The target was endolysin, with the sequence: MMQISSNGITRLKREEGERLKAYPDSRGIPTIGVGHTGKVDGKPVVSGMTITAEKSSELLKEDLQWVEDAISSLVRVPLNQNQYDALCSLIFNIGKSAFAGSTVLRQLNLKNYQAAADAFLLWKKAGKDPDILLPRRRRERALFLS

The starting minibinder had the sequence: MEEEKKELLKQLRELKEELHKVLGDSEEFKDYKKDFEETLEVLEKSEDEDIFKVAKSYIKVSREALKNAKARQ

Computed backbone of the complex, before any changes:
């Protein structure tokens, strides 16, 4: 069964940002690592908590399970590791529902890998900024095609 | 840029109509329709050459789809 590679984890940390010391998110929720709000070794995230980069990667890999499940359930064609890692990064950012209805998925399941890669670029808007995610999409597309 | 964008929009719209004529309101066409609409919406609001690349890529696969659909008639 495929899973995100260590290179994929490293790339995703770069895209999302990583903090090894607990911080409150925009709603005040204690957060650590790459957006992790769950428990760390059975203990809730609290102010002053720190983790190693290795622990942060472990938490992210656990938190990616729903992404990997989405790929397993929705993608019906062969993927190499670079394609898989790129999809993980995209899906983590846009969500399962958006991916399920996307041109990326539809082209991918037709084995139109180049068109699927190009369709990443359609997912460039966040909030009122129409292009804020385009640089990230370009990096993900490049990974998919490498 | 403005001229290239107009040409790409024209080609996408023509391919959408051609595929609709061949496939009707079939489930197969519903999927193509979603992709055309998603691509057209983004292209209409963009001046980015990478978005033009997306449009060109989808035009290419759509022409193949149309060819295959006509062959099945």
């Amino acid at each position: 069964m495929m899973q995100i590679s260590s290179n994929g984890i490293t790339r995703l940390k770069r895209e999302e940002g990583e903090r090894l010391k607990a911080y409150p998110d925009s709603r005040g929720i204690p957060t650590i690592g790459v957006g992790h709000t769950g428990k760390v070794d059975g203990k809730p995230v609290v102010s002053g908590m720190t983790i190693t980069a290795e622990k942060s990667s472990e938490l992210l890999k656990e938190d990616l399970q729903w992404v990997e499940d989405a790929i397993s359930s929705l993608v019906r064609v062969p993927l190499n590791q670079n394609q898989y890692d790129a999809l993980c990064s995209l899906i983590f950012n846009i969500g399962k529902s958006a991916f399920a209805g996307s041109t990326v998925l539809r082209q991918l399941n037709l084995k139109n890998y180049q068109a699927a890669a190009d369709a990443f670029l359609l997912w460039k808007k966040a909030g009122k900024d129409p292009d804020i995610l385009l640089p990230r999409r370009r990096r993900e597309r490049a990974l998919f095609l490498s | 840029m403005e001229e290239e964008k107009k040409e790409l929009l024209k080609q996408l719209r023509e391919l959408k109509e051609e595929l609709h004529k061949v496939l009707g309101d079939s489930e197969e066409f519903k999927d193509y329709k979603k992709d055309f609409e998603e691509t057209l919406e983004v292209l209409e609001k963009s001046e980015d050459e990478d978005i033009f690349k997306v449009a060109k890529s989808y035009i290419k696969v759509s022409r193949e789809a149309l060819k295959n659909a006509k062959a099945r008639q």

All structures and binding effects here were computed rather than measured, so take each as a prediction.

The first mutant was D35N. Asp35, in the binder's second helix, lay against the target's Thr103 and Arg106, with a hydrogen bond to the threonine and a salt bridge to the arginine. Once D35N was introduced, the design became a far weaker predicted binder, and it could no longer be placed reliably on the target. Asparagine keeps roughly the shape of aspartate, so the loss of negative charge beside Arg106 was the likely cause.

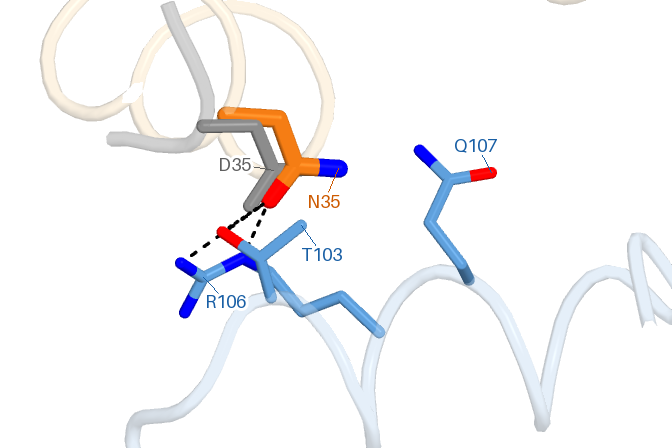
D35N is shown with the old side chain in gray, the new one in orange, and the target's Thr103, Arg106 and Gln107 in blue. Throughout, dashed lines are the polar contacts of just the one model drawn; a bond that most other predictions lack is treated as absent in the text.

Back on the starting design came K30R/E37D/K53Q/R63K. Lys53, in the binder's third helix, sat near the target's Arg141, another positive charge, while the other three had no steady target contact. The predicted call was better, and this mutant became the current lead. Gln53 only grazed the target's Asp118. Relief of the repulsion with Arg141 was a plausible reason, though no mutation in the group was tested alone.

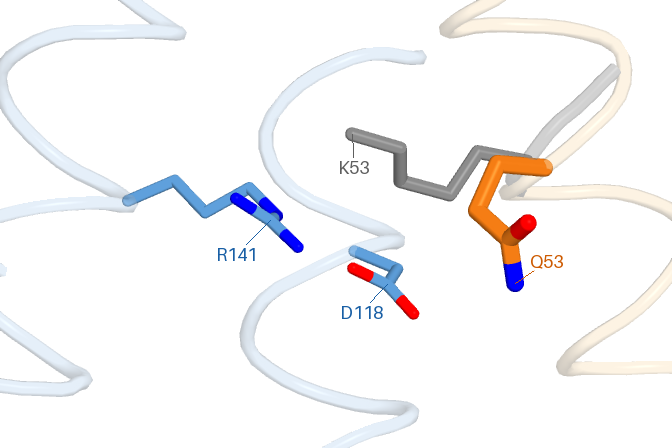
K53Q is shown with the target's Asp118 and Arg141.

K10R/D31Q/L40I was built on that lead. Binder Asp31, in the second helix, rested against the target's Arg106 and made a backbone hydrogen bond to it; Lys10 and Leu40 made no lasting contact. The verdict was improved predicted binding, and all three mutations were carried forward. Gln31 still touched Arg106, without the backbone bond, and binder Lys34 gained a hydrogen bond to the backbone of target Gly101. The helix may have settled a little differently, but the credit could not be divided.

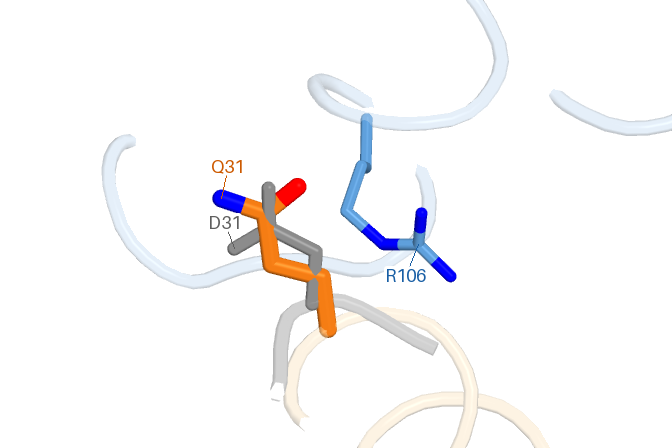
D31Q is shown beside the target's Arg106.

D48W/S57W/V61T changed three contacts together. Binder Asp48, in a loop, formed a salt bridge with target Arg138. Along the third helix, Ser57 hydrogen-bonded to target Asp118, and Val61 nestled against target Asn112 and Ala115. Once these went in, modeled binding became far weaker than the current lead's, with no dependable placement. The lost charge, two bulky rings and a more polar residue at position 61 could each have contributed.

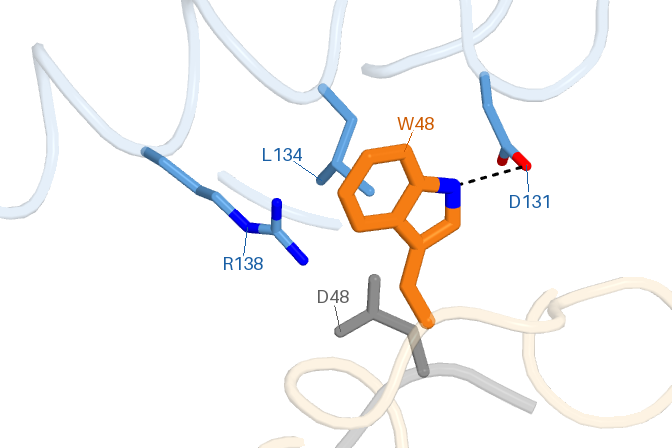
D48W is shown with the target's Asp131, Leu134 and Arg138.

V61N changed only that valine, the one against the target's Asn112 and Ala115. The computed call was far worse. Asn61 kept the Asn112 contact but lost Ala115, and the bond from binder Lys34 to target Gly101 disappeared. Alanine offers just a methyl group, which probably suited a compact hydrophobic partner better than an amide that needs hydrogen bonds.

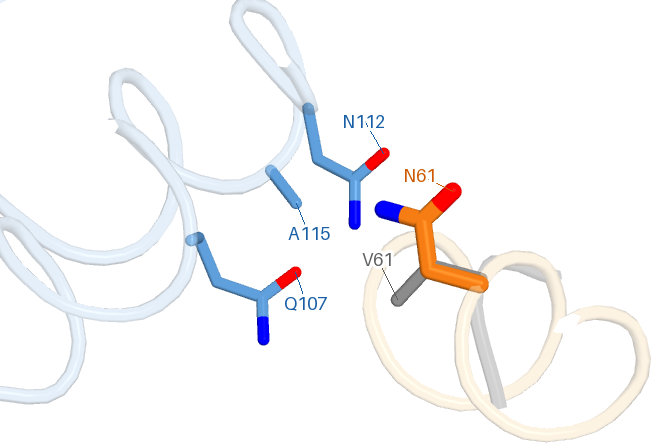
V61N is shown with the target's Gln107, Asn112 and Ala115.

Next door, S62A removed the hydroxyl from a binder serine that had no steady contact with the target. The verdict on S62A was reduced predicted binding. Ala62 made no contact either, but neighboring Val61 lost its touch on target Ala115. That suggested an indirect effect on how this stretch of the third helix sat.

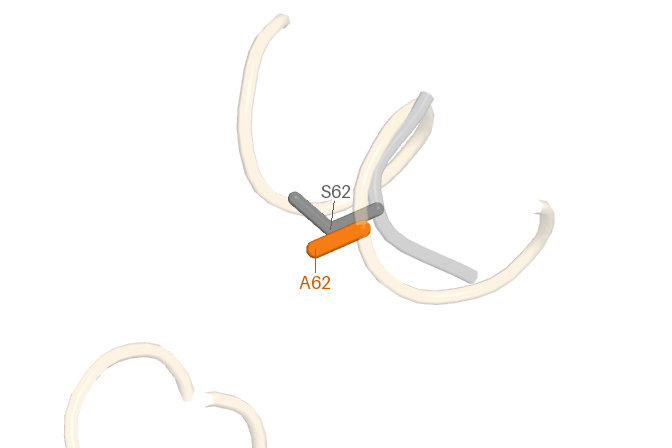
S62A is shown with no target residue close enough to be drawn.

Y32E replaced a tyrosine in the binder's second helix, again one without a regular partner on the target. With Y32E introduced, the design became a much weaker binder in the prediction, and no trustworthy bound arrangement emerged. Direct contacts did not explain this. The ring may have supported the binder's own fold, a job for which charged glutamate is poorly suited.

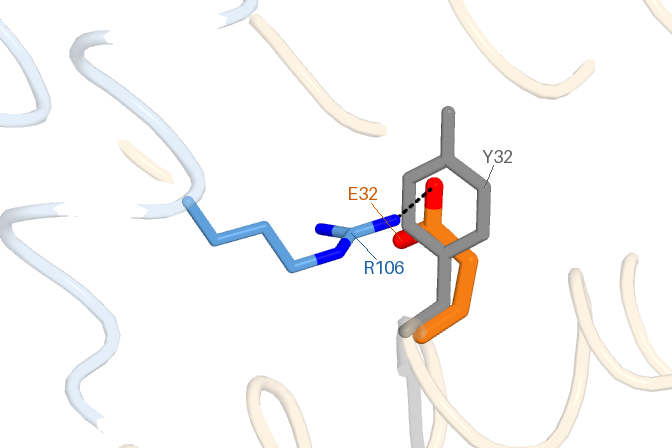
Y32E is shown with the target's Arg106.

D50E lengthened an acidic side chain in the binder's third helix by one carbon. In the current lead, Asp50 touched the target's Leu121 and formed a salt bridge with its Arg138. The predicted call on D50E was far worse. Glu50 kept the salt bridge and lay against Arg138, but the Leu121 contact went, as did the bond from binder Lys34 to target Gly101. Charge alone was apparently insufficient, and the shorter side chain seemed to fit better.

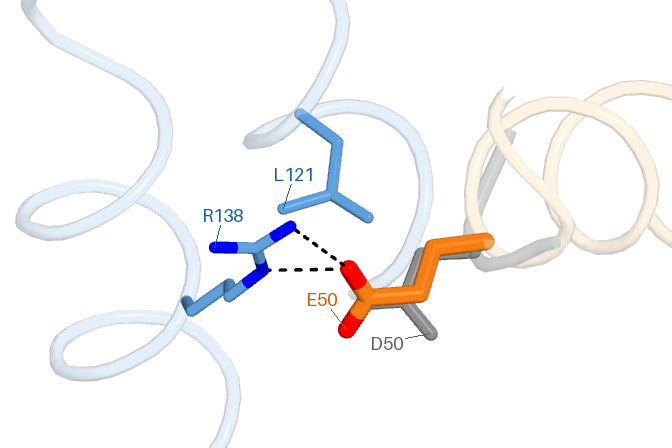
D50E is shown with the target's Leu121 and Arg138.

D50Q put a neutral amide in place of the same aspartate, beside target Leu121 and Arg138. The verdict was greatly reduced modeled binding. Gln50 touched Arg138 and hydrogen-bonded to it, but the salt bridge, the Leu121 contact and binder Lys34's bond to Gly101 were all gone. Glutamate and glutamine both fared badly, so their shared extra length was the simplest explanation.

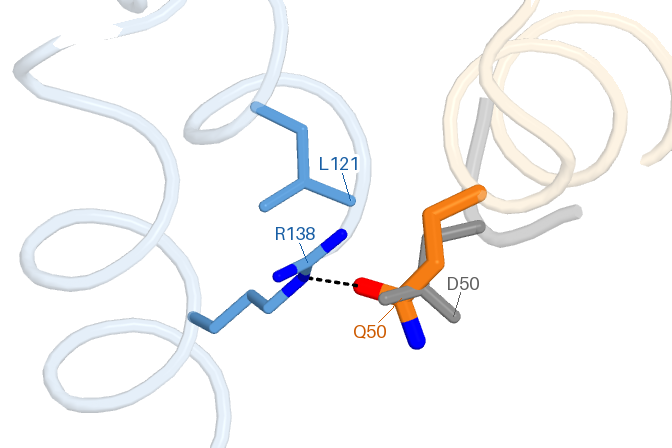
D50Q is shown with the target's Leu121 and Arg138.

Then came D48E/D50E/I51Q/V61Q. Both binder aspartates paired with target Arg138, Ile51 leaned on target Leu121 and Lys124, and Val61 met target Asn112 and Ala115. Once the four were introduced, predicted binding became far weaker, and the binder's position was uncertain. D50E had already done badly alone and may have sufficed, while trading two hydrophobic side chains for amides could have added to the cost.

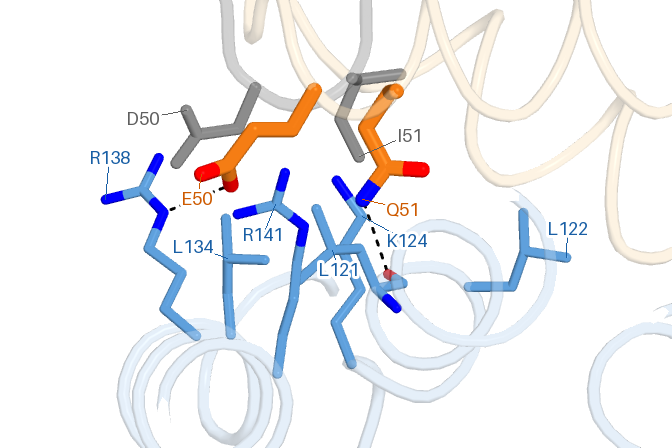
I51Q and D50E are shown with target residues including Leu121, Lys124 and Arg138.

Y58N shrank a tyrosine in the binder's third helix that rested on the target's Gln107. The call, as computed, was worse. Asn58 had no steady target contact, and binder Lys34 again lost its bond to target Gly101. Asparagine was probably too short to span the gap that the aromatic ring had filled.

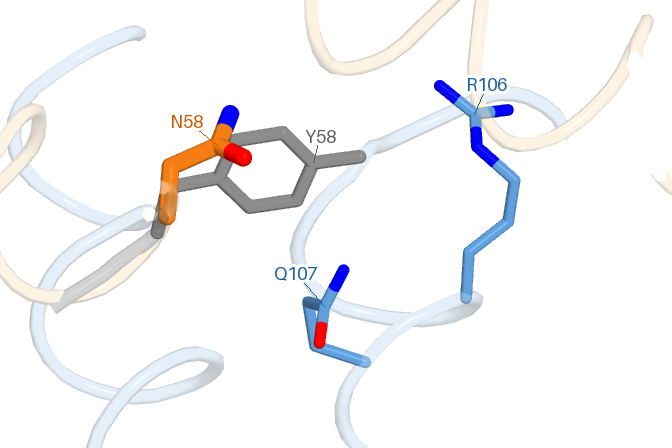
Y58N is shown with the target's Arg106 and Gln107.

Y32F/E38D/I51T/V61K spanned two helices. Binder Glu38 hydrogen-bonded to target Thr103 and lay against Leu122. Ile51 met the target's Leu121 and Lys124, Val61 met its Asn112 and Ala115, and Tyr32 had no steady partner. The verdict was sharply reduced predicted binding, with no reliable complex to inspect. A shorter acid may have failed to reach Thr103, and threonine and lysine may have spoiled hydrophobic contacts, but these effects could not be separated.

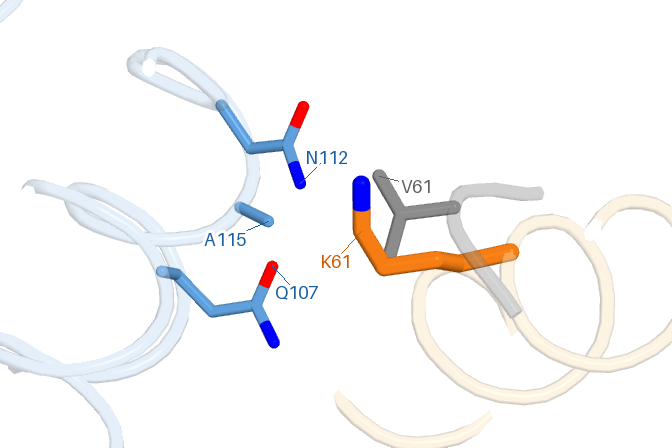
V61K is shown with the target's Gln107, Asn112 and Ala115.

Q53R/S57F/V61F enlarged three residues along the binder's third helix. Gln53 brushed target Asp118, Ser57 hydrogen-bonded to it, and Val61 sat against target Asn112 and Ala115. The predicted call was far worse, and the binder found no convincing position. Two phenyl rings may have crowded a close approach between helices, and arginine restored a positive charge where lysine had been near target Arg141. Which mattered most was unresolved.

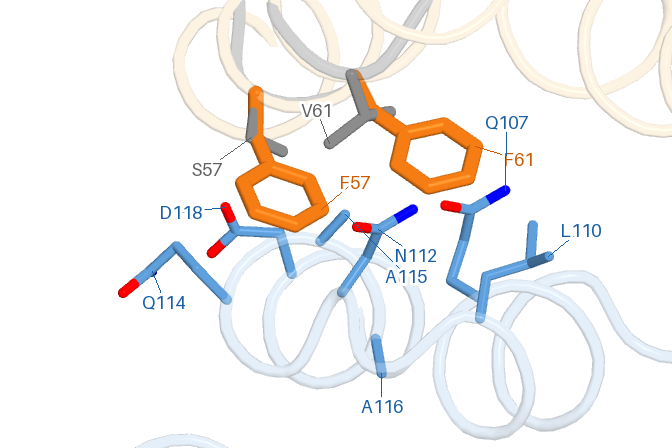
V61F and S57F, laid onto the earlier design's pose, are shown with target residues including Asn112, Ala115 and Asp118.

In Q31E/Y32P/Q53K/N68E, binder Gln31 had been touching target Arg106 and Gln53 skimming target Asp118, while Tyr32 and Asn68 had no lasting contacts. The verdict was much reduced binding in the model. Glu31 stayed against Arg106, but Lys53 again sat close to the target's positive Arg141, and binder Lys34's bond to Gly101 was lost. That repulsion was one suspect. Another was proline, which lacks the backbone hydrogen a helix relies on and could have distorted the second helix.

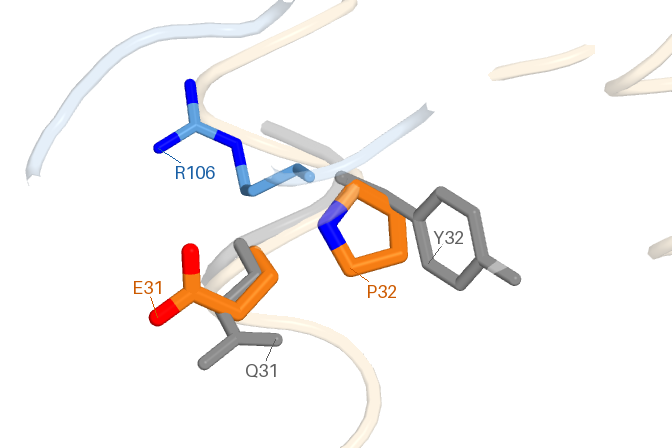
Q31E and Y32P are shown with the target's Arg106.

D35Y returned to binder Asp35, which in the current lead hydrogen-bonded to the target's Thr103 and Gln107 and formed a salt bridge with Arg106. Once D35Y was introduced, the design became a far weaker predicted binder, with no credible placement. Both a similarly sized amide and a large ring had now fared badly here, which pointed to the charge they both lacked.

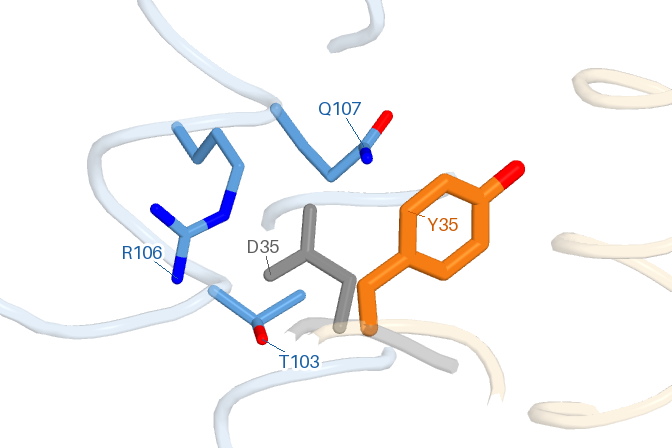
D35Y is shown with the target's Thr103, Arg106 and Gln107.

M1S changed the binder's first residue, a loop methionine with no steady target contact. The computed call on M1S was better, and this mutant became the current lead. Ser1 made no steady contact either, so the interface offered no explanation. Serine often suits the start of a helix, but such a role here was only a guess.

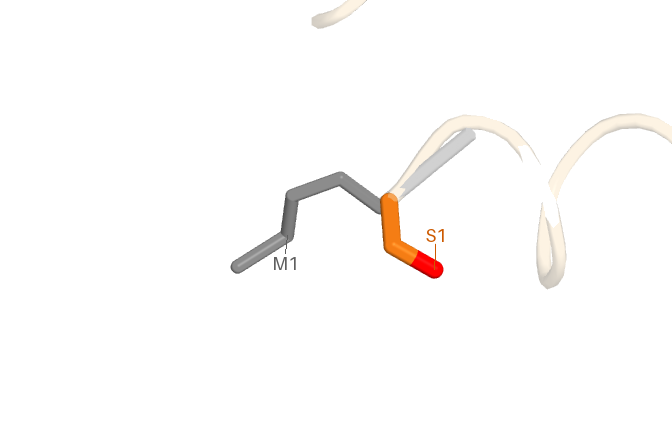
M1S is shown with no target residue near enough to be drawn.

V54R altered a valine in the binder's third helix that was tucked against the target's Asp118, Leu121 and Leu122. The verdict on V54R was greatly reduced predicted binding, and the complex could not be modeled with confidence. Arginine could in principle pair with Asp118, but a long, charged side chain probably could not fit where valine had met the two leucines.

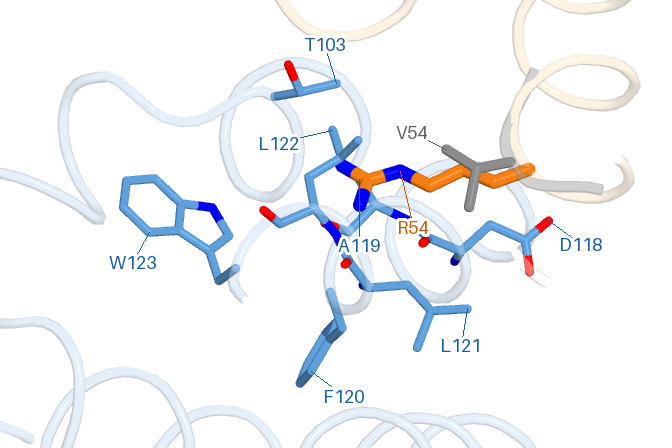
V54R, laid onto the earlier design's pose, is shown with target residues including Asp118, Leu121 and Leu122.

The best design overall therefore carried M1S/K10R/K30R/D31Q/E37D/L40I/K53Q/R63K. It was predicted to bind far better than the start, and its interface was modeled with confidence.

Its sequence was: SEEEKKELLRQLRELKEELHKVLGDSEEFRQYKKDFDETIEVLEKSEDEDIFQVAKSYIKVSKEALKNAKARQ

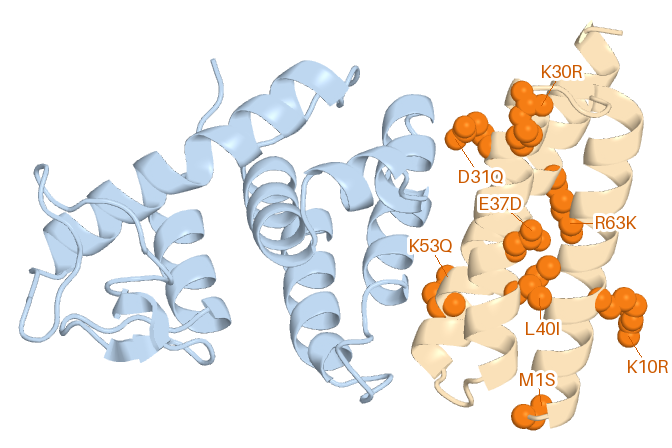
The final complex is shown with the target in pale blue, the binder in pale orange, and the side chains that differ from the start as orange spheres.

So what did this target want from a binder? The predictions favored short acids facing its arginines: binder Asp35 at the target's Arg106 and Thr103, and binder Asp50 at its Arg138 and Leu121. Charge appeared to matter at position 35, and length at position 50. Binder Asp48 added a second salt bridge to Arg138, and Glu38 a hydrogen bond to Thr103, although those two were only ever changed in groups.

The predictions also favored compact hydrophobic side chains, with binder Val54 against the target's Leu121 and Leu122, and Val61 against its Asn112 and Ala115. Binder Val42 and Ile51 extended that surface to target Leu122 and Lys124, Tyr58 supplied a ring that reached target Gln107, and small Ser57 hydrogen-bonded to target Asp118. Of these four, only Tyr58 was tested alone. The bond from binder Lys34 to target Gly101 vanished in several poorer mutants, but the final design lacked it too, so it did not appear essential.

Every mutation that survived lay at the edge of the interface or away from it, and the favored designs had neutral glutamines at binder positions 31 and 53. The predictions argued against neutralizing Asp35, lengthening Asp50, or putting polar or bulky groups in place of Val54 and Val61, and more tentatively against a positive charge near the target's Arg141. They also favored keeping binder Tyr32 and Ser62, which seemed to support the interface without steadily touching the target.